The target is a bacterial hydroxyacid dehydrogenase: MKILLLENIHEDAVDLLSKAGSVHLIENLDPESVKSQFVDSSAVITRGRGRINRDCLLAGARLKCLARCGAGTDNIDVATATQLGLPVVFSPDGTTFGVAEHAIMLMLAVGRRLNLLDREVRNGNWEIRNRIGSGLELTGKTLGIMGLGRIGRRIAHLGEAFGMNVIYWSKTSRDDRYQFSDLETLFRRSDVLSISLSLNDETRGIADARLISLMKPTAILINTARGEMVDEGALCRALMEKRLAGAGIDVMSAEPPPRDHPLFNLDNVVITPHVAVLTDVTYRKMCVDTVEQVVNILQGRTPDIHHIRNPEVVSK

The starting design is a 65-residue minibinder: MTELEKAEELIEKLSEAIEKGADSKKIIELKIDVVEQYIKVVQGGDVDDFDDLYERVDEVLEMGR

Here is the predicted structure of the unmutated complex.
């Protein structure tokens, strides 16, 4: 059985897959090359690189499953996979701790202006200490959580450990430990706004220019979810015009972004290249947990339904 | 006009503004316009040569540094 990787995954996961079939790493993501490699594949695995669209799925006559090593499945056409009876394997819980820690790192780095201060010292400028002003101290501040899933709850818990006051918005989730708020109130009241939504048609562009304009000029925005949730042009303008104090972002609306993107020259923006999950524990866990279910499916065993994005295709 | 054609027009507009020595505020606004339009093209998914568009966008943004 052929197992296609659209990108490298943790070596322990590759070792597991090699026991179930021949593992092949794709050479490029040209759409015709990707489609042609689906034809004889029994499973296709990604960490978010590439797009598994309808044309690929229809070409994959031997497919038994698709997999995303991660919590999101927005690069997979789950609706078409479901119509074809193809389970979509994912890791719903495997990303929680790594991503939550990354969100905390970004809010501290932005609030204390770590990237600027570190660069100034390395350039011989100790006297920046006399001009930098005071940083943001988290104690007593309001932490707004946009999306209260497993990651959002973990960030909320960590924010409370810093002495922050947590408010949240979620479409469907409710948690009596934290104060629910509508989106306008969330944007108006947050000193730190952290986005942990899943990307879908309802959440695409949800942090639009109007909502961004409601944020305090002293507030910071943290995005470890998907770049497409935020009107990136509006965010750029707010940051450049100092209508927003800073941002910490691990995701962009286009990845890779242009190398001279306007945000990259701003001292109040910290950007990481979609690596929130790339920790020793989280990276291994999300890959191994996912691949274990892929191996189950390929060997004719019943997968754990908790790791199936479209569970209806398994229970039927 | 297609989203790709809009992107090409904005790239040219930014290039011309840089060559004519437009002020830095105007250059920054045009950079944002180019990036916004590039995102629309990429998210639309119907461009035959994304690598060419990426390099052209990156080149014009670098010109305005």
């Amino acid at each position: 059985m052929k197992i296609l990787l659209l990108e490298n995954i943790h070596e322990d996961a590759v070792d597991l897959l090699s026991k179930a079939g021949s593992v092949h790493l794709i050479e490029n993501l040209d759409p015709e090359s990707v489609k042609s490699q689906f034809v004889d594949s029994s499973a296709v695995i990604t960490r978010g690189r590439g797009r598994i669209n309808r044309d690929c799925l229809l070409a994959g006559a031997r497919l038994k499953c698709l997999a995303r090593c991660g919590a999101g499945t927005d690069n997979i056409d789950v609706a078409t996979a479901t119509q074809l009876g193809l389970p979509v394997v994912f890791s719903p819980d495997g990303t929680t701790f790594g991503v939550a820690e990354h969100a905390i790192m970004l809010m501290l780095a932005v609030g204390r202006r770590l990237n600027l201060l570190d660069r100034e010292v390395r350039n011989g400028n100790w006297e920046i200490r006399n001009r930098i002003g005071s940083g943001l101290e988290l104690t007593g501040k309001t932490l707004g959580i946009m999306g209260l899933g497993r990651i959002g709850r973990r960030i909320a818990h960590l924010g409370e450990a810093f002495g922050m006051n947590v408010i949240y918005w979620s479409k469907t989730s409710r948690d009596d430990r934290y104060q629910f708020s509508d989106l306008e109130t969330l944007f108006r009241r947050s000193d730190v706004l952290s986005i942990s939504l899943s990307l879908n048609d309802e959440t695409r562009g949800i942090a639009d220019a109007r909502l961004i304009s409601l944020m305090k000029p002293t507030a910071i925005l943290i995005n470890t979810a998907r770049g497409e949730m935020v009107d990136e042009g509006a965010l750029c303008r707010a940051l450049m015009e100092k209508r927003l104090a800073g941002a910490g972002i691990d995701v962009m609306s286009a990845e890779p972004p242009p190398r001279d993107h306007p945000l990259f020259n701003l001292d109040n923006v910290v950007i990481t290249p979609h690596v929130a999950v790339l920790t020793d524990v989280t990276y291994r866990k999300m890959c191994v947990d996912t691949v274990e279910q892929v191996v189950n499916i390929l060997q004719g065993r019943t997968p754990d339904i908790h790791h199936i994005r479209n569970p209806e295709v398994v229970s039927k | 006009m297609t989203e790709l054609e809009k992107a090409e027009e904005l790239i040219e507009k930014l290039s011309e503004a840089i060559e004519k020595g437009a002020d830095s505020k105007k250059i920054i606004e045009l950079k944002i316009d180019v990036v916004e339009q590039y995102i629309k093209v990429v998210q639309g998914g119907d461009v035959d040569d994304f690598d060419d568009l990426y390099e052209r966008v990156d080149e014009v943004l670098e010109m305005g540094r």

The site on the target combines a helical stretch, bearing Gly233, Cys236, Arg237 and Met240, with a proline-rich segment from Ser253 to Pro262, mostly loop, where Arg259 and Asp260 set opposite charges side by side. Every structure and outcome here is a prediction, with no measured affinity behind it. Each trial is compared with the parent, the best design so far; at first this is the starting design, which cannot be placed reliably on the target.

## Trial 1: Val42Tyr and Gln43Asn

Val42Tyr and Gln43Asn, in the binder's second helix, leave the ranking about the same and are not kept. One adds an aromatic ring and the other shortens an amide side chain, but the binding mode remains undefined.

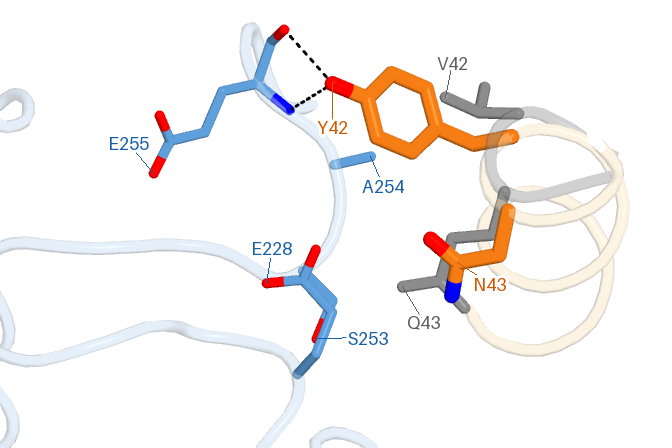
Val42Tyr and Gln43Asn, with old side chains gray, new ones orange, and target Glu228, Ser253, Ala254 and Glu255 blue. Each close-up shows one of several predicted models, with close polar atoms joined by dashes; only those that persist from model to model count as bonds in the text.

## Trial 2: Ile32Glu

With Ile32Glu, also in helix 2, predicted binding is weaker. A carboxylate may remove useful hydrophobic surface, though neither design docks convincingly enough to tell.

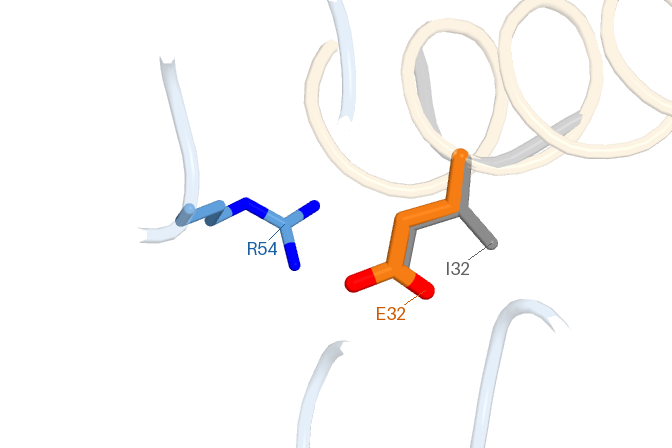
Ile32Glu and target Arg54, with the old binder superposed on the new pose.

## Trial 3: Val35Asn and Ile39His

The pair Val35Asn and Ile39His ranks worse. Both make helix 2 more polar, but there are no dependable contacts to interpret, and neither substitution can be blamed alone.

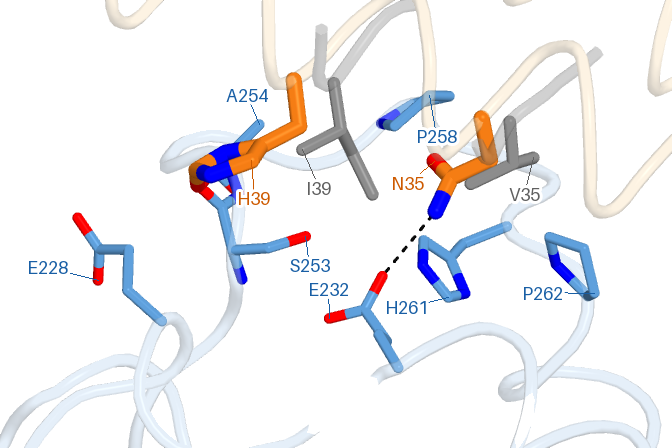
Val35Asn and Ile39His with target residues including Glu232, Ser253, His261 and Pro262.

## Trial 4: Asp58His

Asp58His, in the binder's third helix, is predicted to diminish binding. A small acid becomes a bulkier, largely neutral ring; with the binder's placement still uncertain, the cause is unclear.

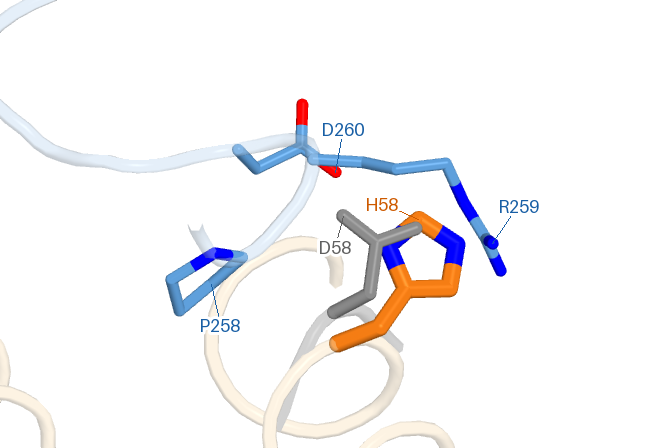
Asp58His with target Pro258, Arg259 and Asp260.

## Trial 5: Ile32Trp

Ile32Trp makes predicted affinity fall. Again no trustworthy pose emerges, but simply adding hydrophobic bulk at this helix 2 position does not appear to help.

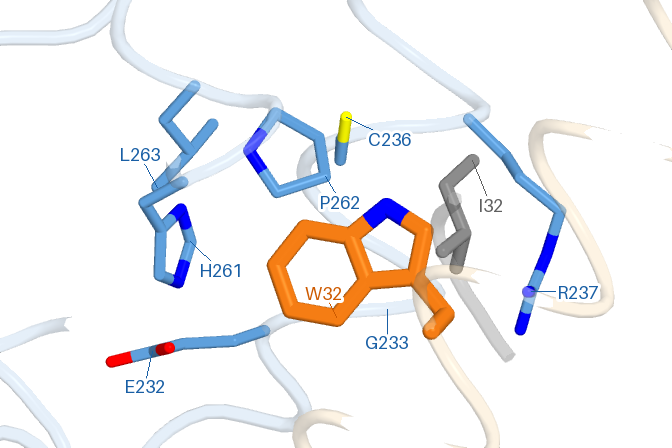
Ile32Trp with target residues including Gly233, Cys236, Arg237 and Pro262.

## Trial 6: Glu55Arg

Glu55Arg leaves predicted binding essentially unchanged. Reversing this charge on helix 3 does not settle the binder onto the target, and the starting design remains the parent.

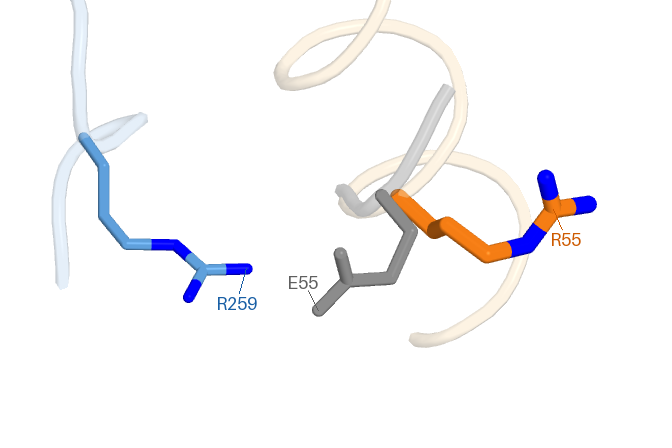
Glu55Arg with target Arg259.

## Trial 7: Ile39Ala

With Ile39Ala the modelled interface improves greatly, and this variant becomes the parent. The binder now adopts a credible pose, in which Ala39 on helix 2 rests against target Ser253. A likely reading is that branched isoleucine holds the helix away from the loop, whereas a methyl group lets it approach. The loss with histidine here is compatible with that, although Val35Asn accompanied it.

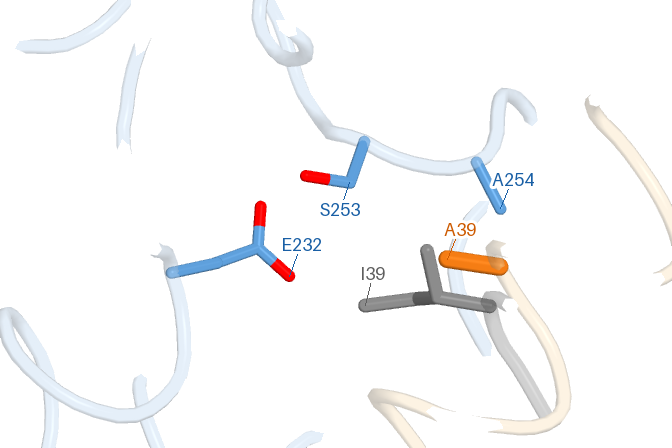
Ile39Ala with target Glu232, Ser253 and Ala254.

## Trial 8: Ile32Tyr

Ile32Tyr ranks far worse. In the parent, Ile32 nestles against target Gly233, Cys236, Arg237 and Pro262; with tyrosine, the binder no longer has a well-defined position. Glycine allows a close approach to the target helix, and the patch probably suits a compact aliphatic group better than a long, rigid ring. That would also fit the earlier results with tryptophan and glutamate.

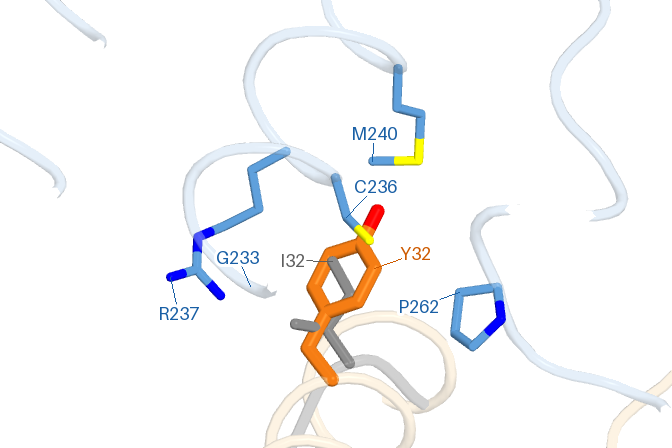
Ile32Tyr with target Gly233, Cys236, Arg237, Met240 and Pro262.

## Trial 9: Leu61Glu

After Leu61Glu, in helix 3, the modelled interface deteriorates. Leucine lies against target Pro258 and Asp260, while glutamate retains only the contact with Asp260. Uncovering the proline ring and bringing an acid beside another acid plausibly outweigh a new contact between binder Ile32 and target Met240.

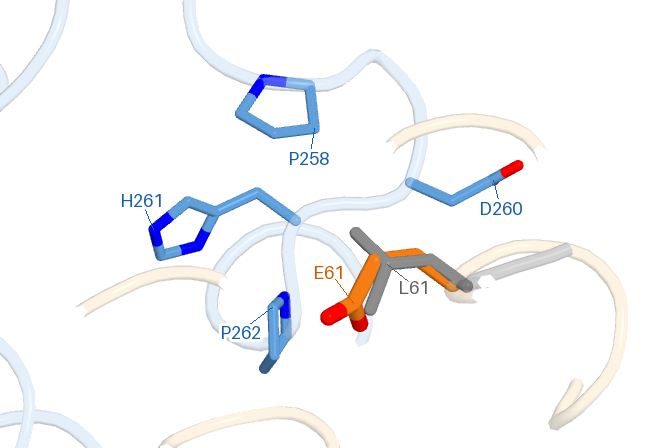
Leu61Glu with target Pro258, Asp260, His261 and Pro262.

## Trial 10: Ile28Phe and Glu36Val

Together, Ile28Phe and Glu36Val in helix 2 are predicted to boost binding, and both are carried forward. Where Ile28 meets only target Met240, Phe28 also reaches Pro262 and Leu266. Binder Glu36 lies against target Gly233 and hydrogen-bonds to its backbone, but sits near the like charge of Asp231; Val36 merely grazes Gly233. The gain could come from broader hydrophobic contact, relief of repulsion, or both, since the trial does not separate them.

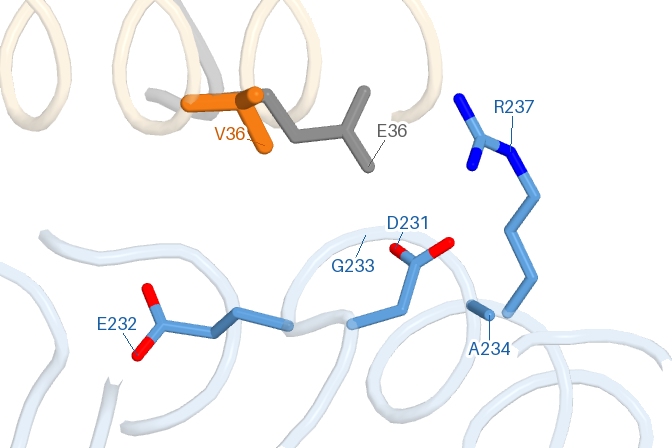
Glu36Val with target Asp231, Glu232, Gly233, Ala234 and Arg237.

## Trial 11: Phe28Met

Phe28Met ranks about level with the parent, so phenylalanine stays. Methionine still touches target Met240 and Pro262 but not Leu266. Nearby, binder Ile32 picks up target Met240, and binder Glu29 stops packing against target Arg237. An aromatic ring seems dispensable when a flexible hydrophobic chain covers similar ground.

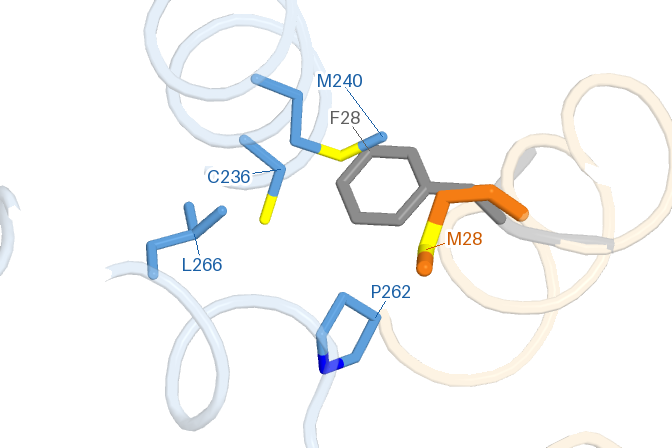
Phe28Met with target Cys236, Met240, Pro262 and Leu266.

## Trial 12: Glu29Gln

With Glu29Gln, in helix 2, predicted affinity falls. Glutamate forms a salt bridge with target Arg237, despite lying near target Glu241. Glutamine keeps the packing against the arginine but offers a neutral hydrogen bond instead. As the side chains are nearly the same shape, the ion pair appears to be worth more than the repulsion costs.

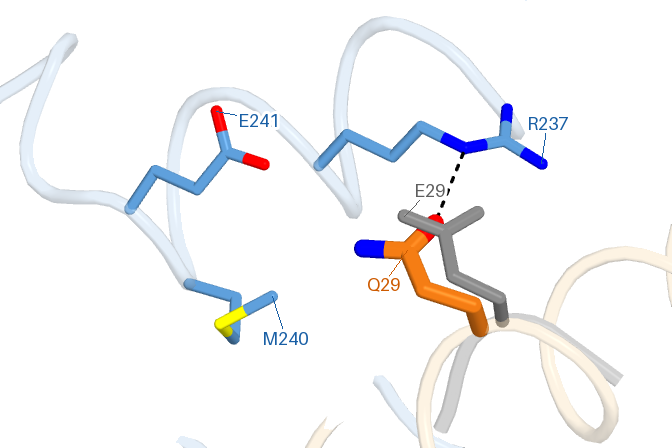
Glu29Gln with target Arg237, Met240 and Glu241.

## Trial 13: Val35Phe

Val35Phe gives weaker predicted binding. Valine on helix 2 sits against target His261 and Pro262, and phenylalanine adds Glu232, Gly233 and Cys236, while binder Glu62 comes to touch target Asp260. However, binder Phe28 and Ile32 both part from target Pro262. The ring may act as a wedge, making contacts of its own at the expense of its neighbours' fit.

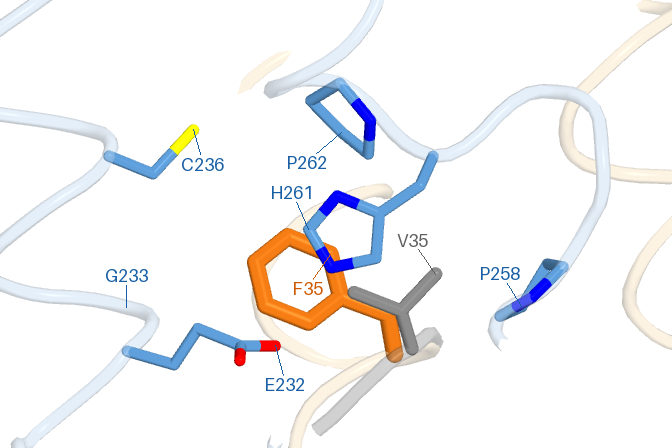
Val35Phe with target residues including Gly233, Cys236, His261 and Pro262.

## Trial 14: Asp58Ser

With Asp58Ser, predicted binding is much stronger, and the substitution is kept. Aspartate on helix 3 looks well engaged: it packs and forms a salt bridge with target Arg259, and hydrogen-bonds to the backbone of Arg259 and Asp260. Yet it also lies close to the Asp260 carboxylate. Serine keeps the packing and backbone bond with Arg259, while binder Glu62 now leans on that arginine and takes over the salt bridge. Packing is lost between binder Phe28 and target Pro262, and between binder Tyr54 and target Pro257.

The benefit probably comes from easing repulsion while Arg259 stays paired. Histidine also removed the charge yet ranked worse, albeit in a parent with no settled pose, so serine's small size and hydroxyl may matter too.

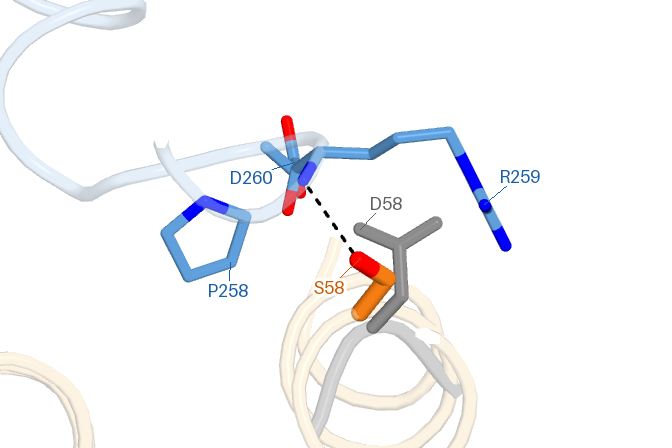
Asp58Ser with target Pro258, Arg259 and Asp260.

## Trial 15: Ile32Asp

Ile32Asp sends predicted affinity sharply down. Isoleucine's fit against target Gly233, Cys236, Arg237 and Pro262 gives way to an uncertain binding mode. A short carboxylate is presumably costly to strip of water and cannot replace the nonpolar packing, even with an arginine nearby.

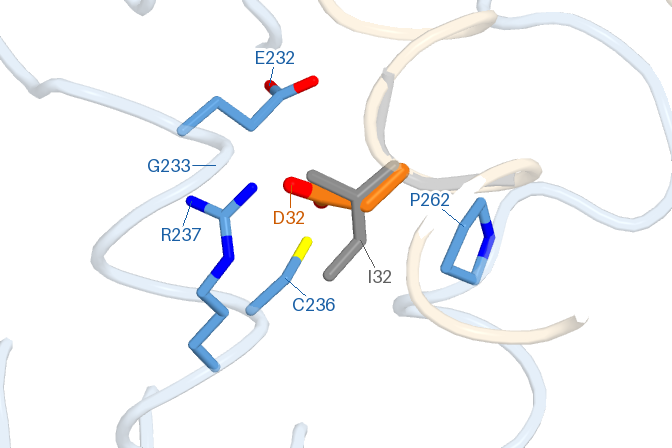
Ile32Asp, with the variant superposed on the parent's pose, and target Glu232, Gly233, Cys236, Arg237 and Pro262.

## The resulting design

The best design comes from trial 14, carries Ile28Phe, Glu36Val, Ile39Ala and Asp58Ser, and ranks far better than the start, with a confidently modelled interface.

Its sequence is: MTELEKAEELIEKLSEAIEKGADSKKIFELKIDVVVQYAKVVQGGDVDDFDDLYERVSEVLEMGR

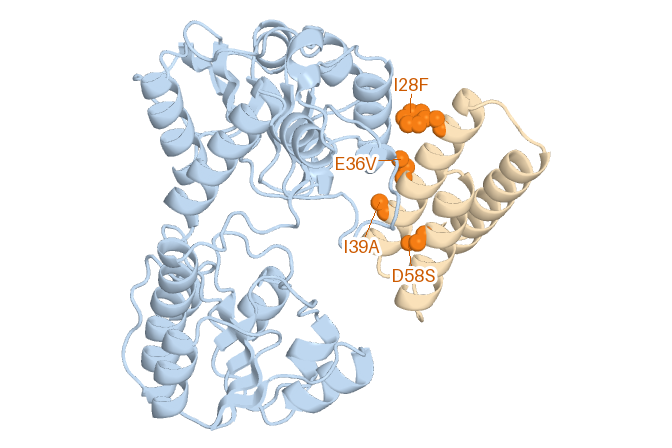
The final complex, with the target pale blue, the binder pale orange, and side chains that differ from the start as orange spheres.

## What this target wants

Along binder helix 2, the predictions favor closely sized nonpolar side chains. Isoleucine at 32, against target Gly233, Cys236, Arg237 and Pro262, outranks every acid and aromatic tried. Valine suits position 35, beside target His261 and Pro262, and small alanine suits 39, against target Ser253. Position 28 accepts phenylalanine or methionine over target Met240. Position 29 prefers an acid to pair with target Arg237, as binder Asp33 also does. A neutral residue at 36 may help, though it was never tested alone.

Along helix 3, they favor leucine at 61 over target Pro258, which binder Tyr38, Tyr54 and Val57 also cover, and a small, neutral hydrogen-bonding residue at 58. Around these, binder Glu55 and Glu62 pair with target Arg259, and binder Arg65 with target Asp260. The models argue against extra bulk at binder positions 32, 35 and 39, an acid at 32, and acids at 58 or 61, next to target Asp260.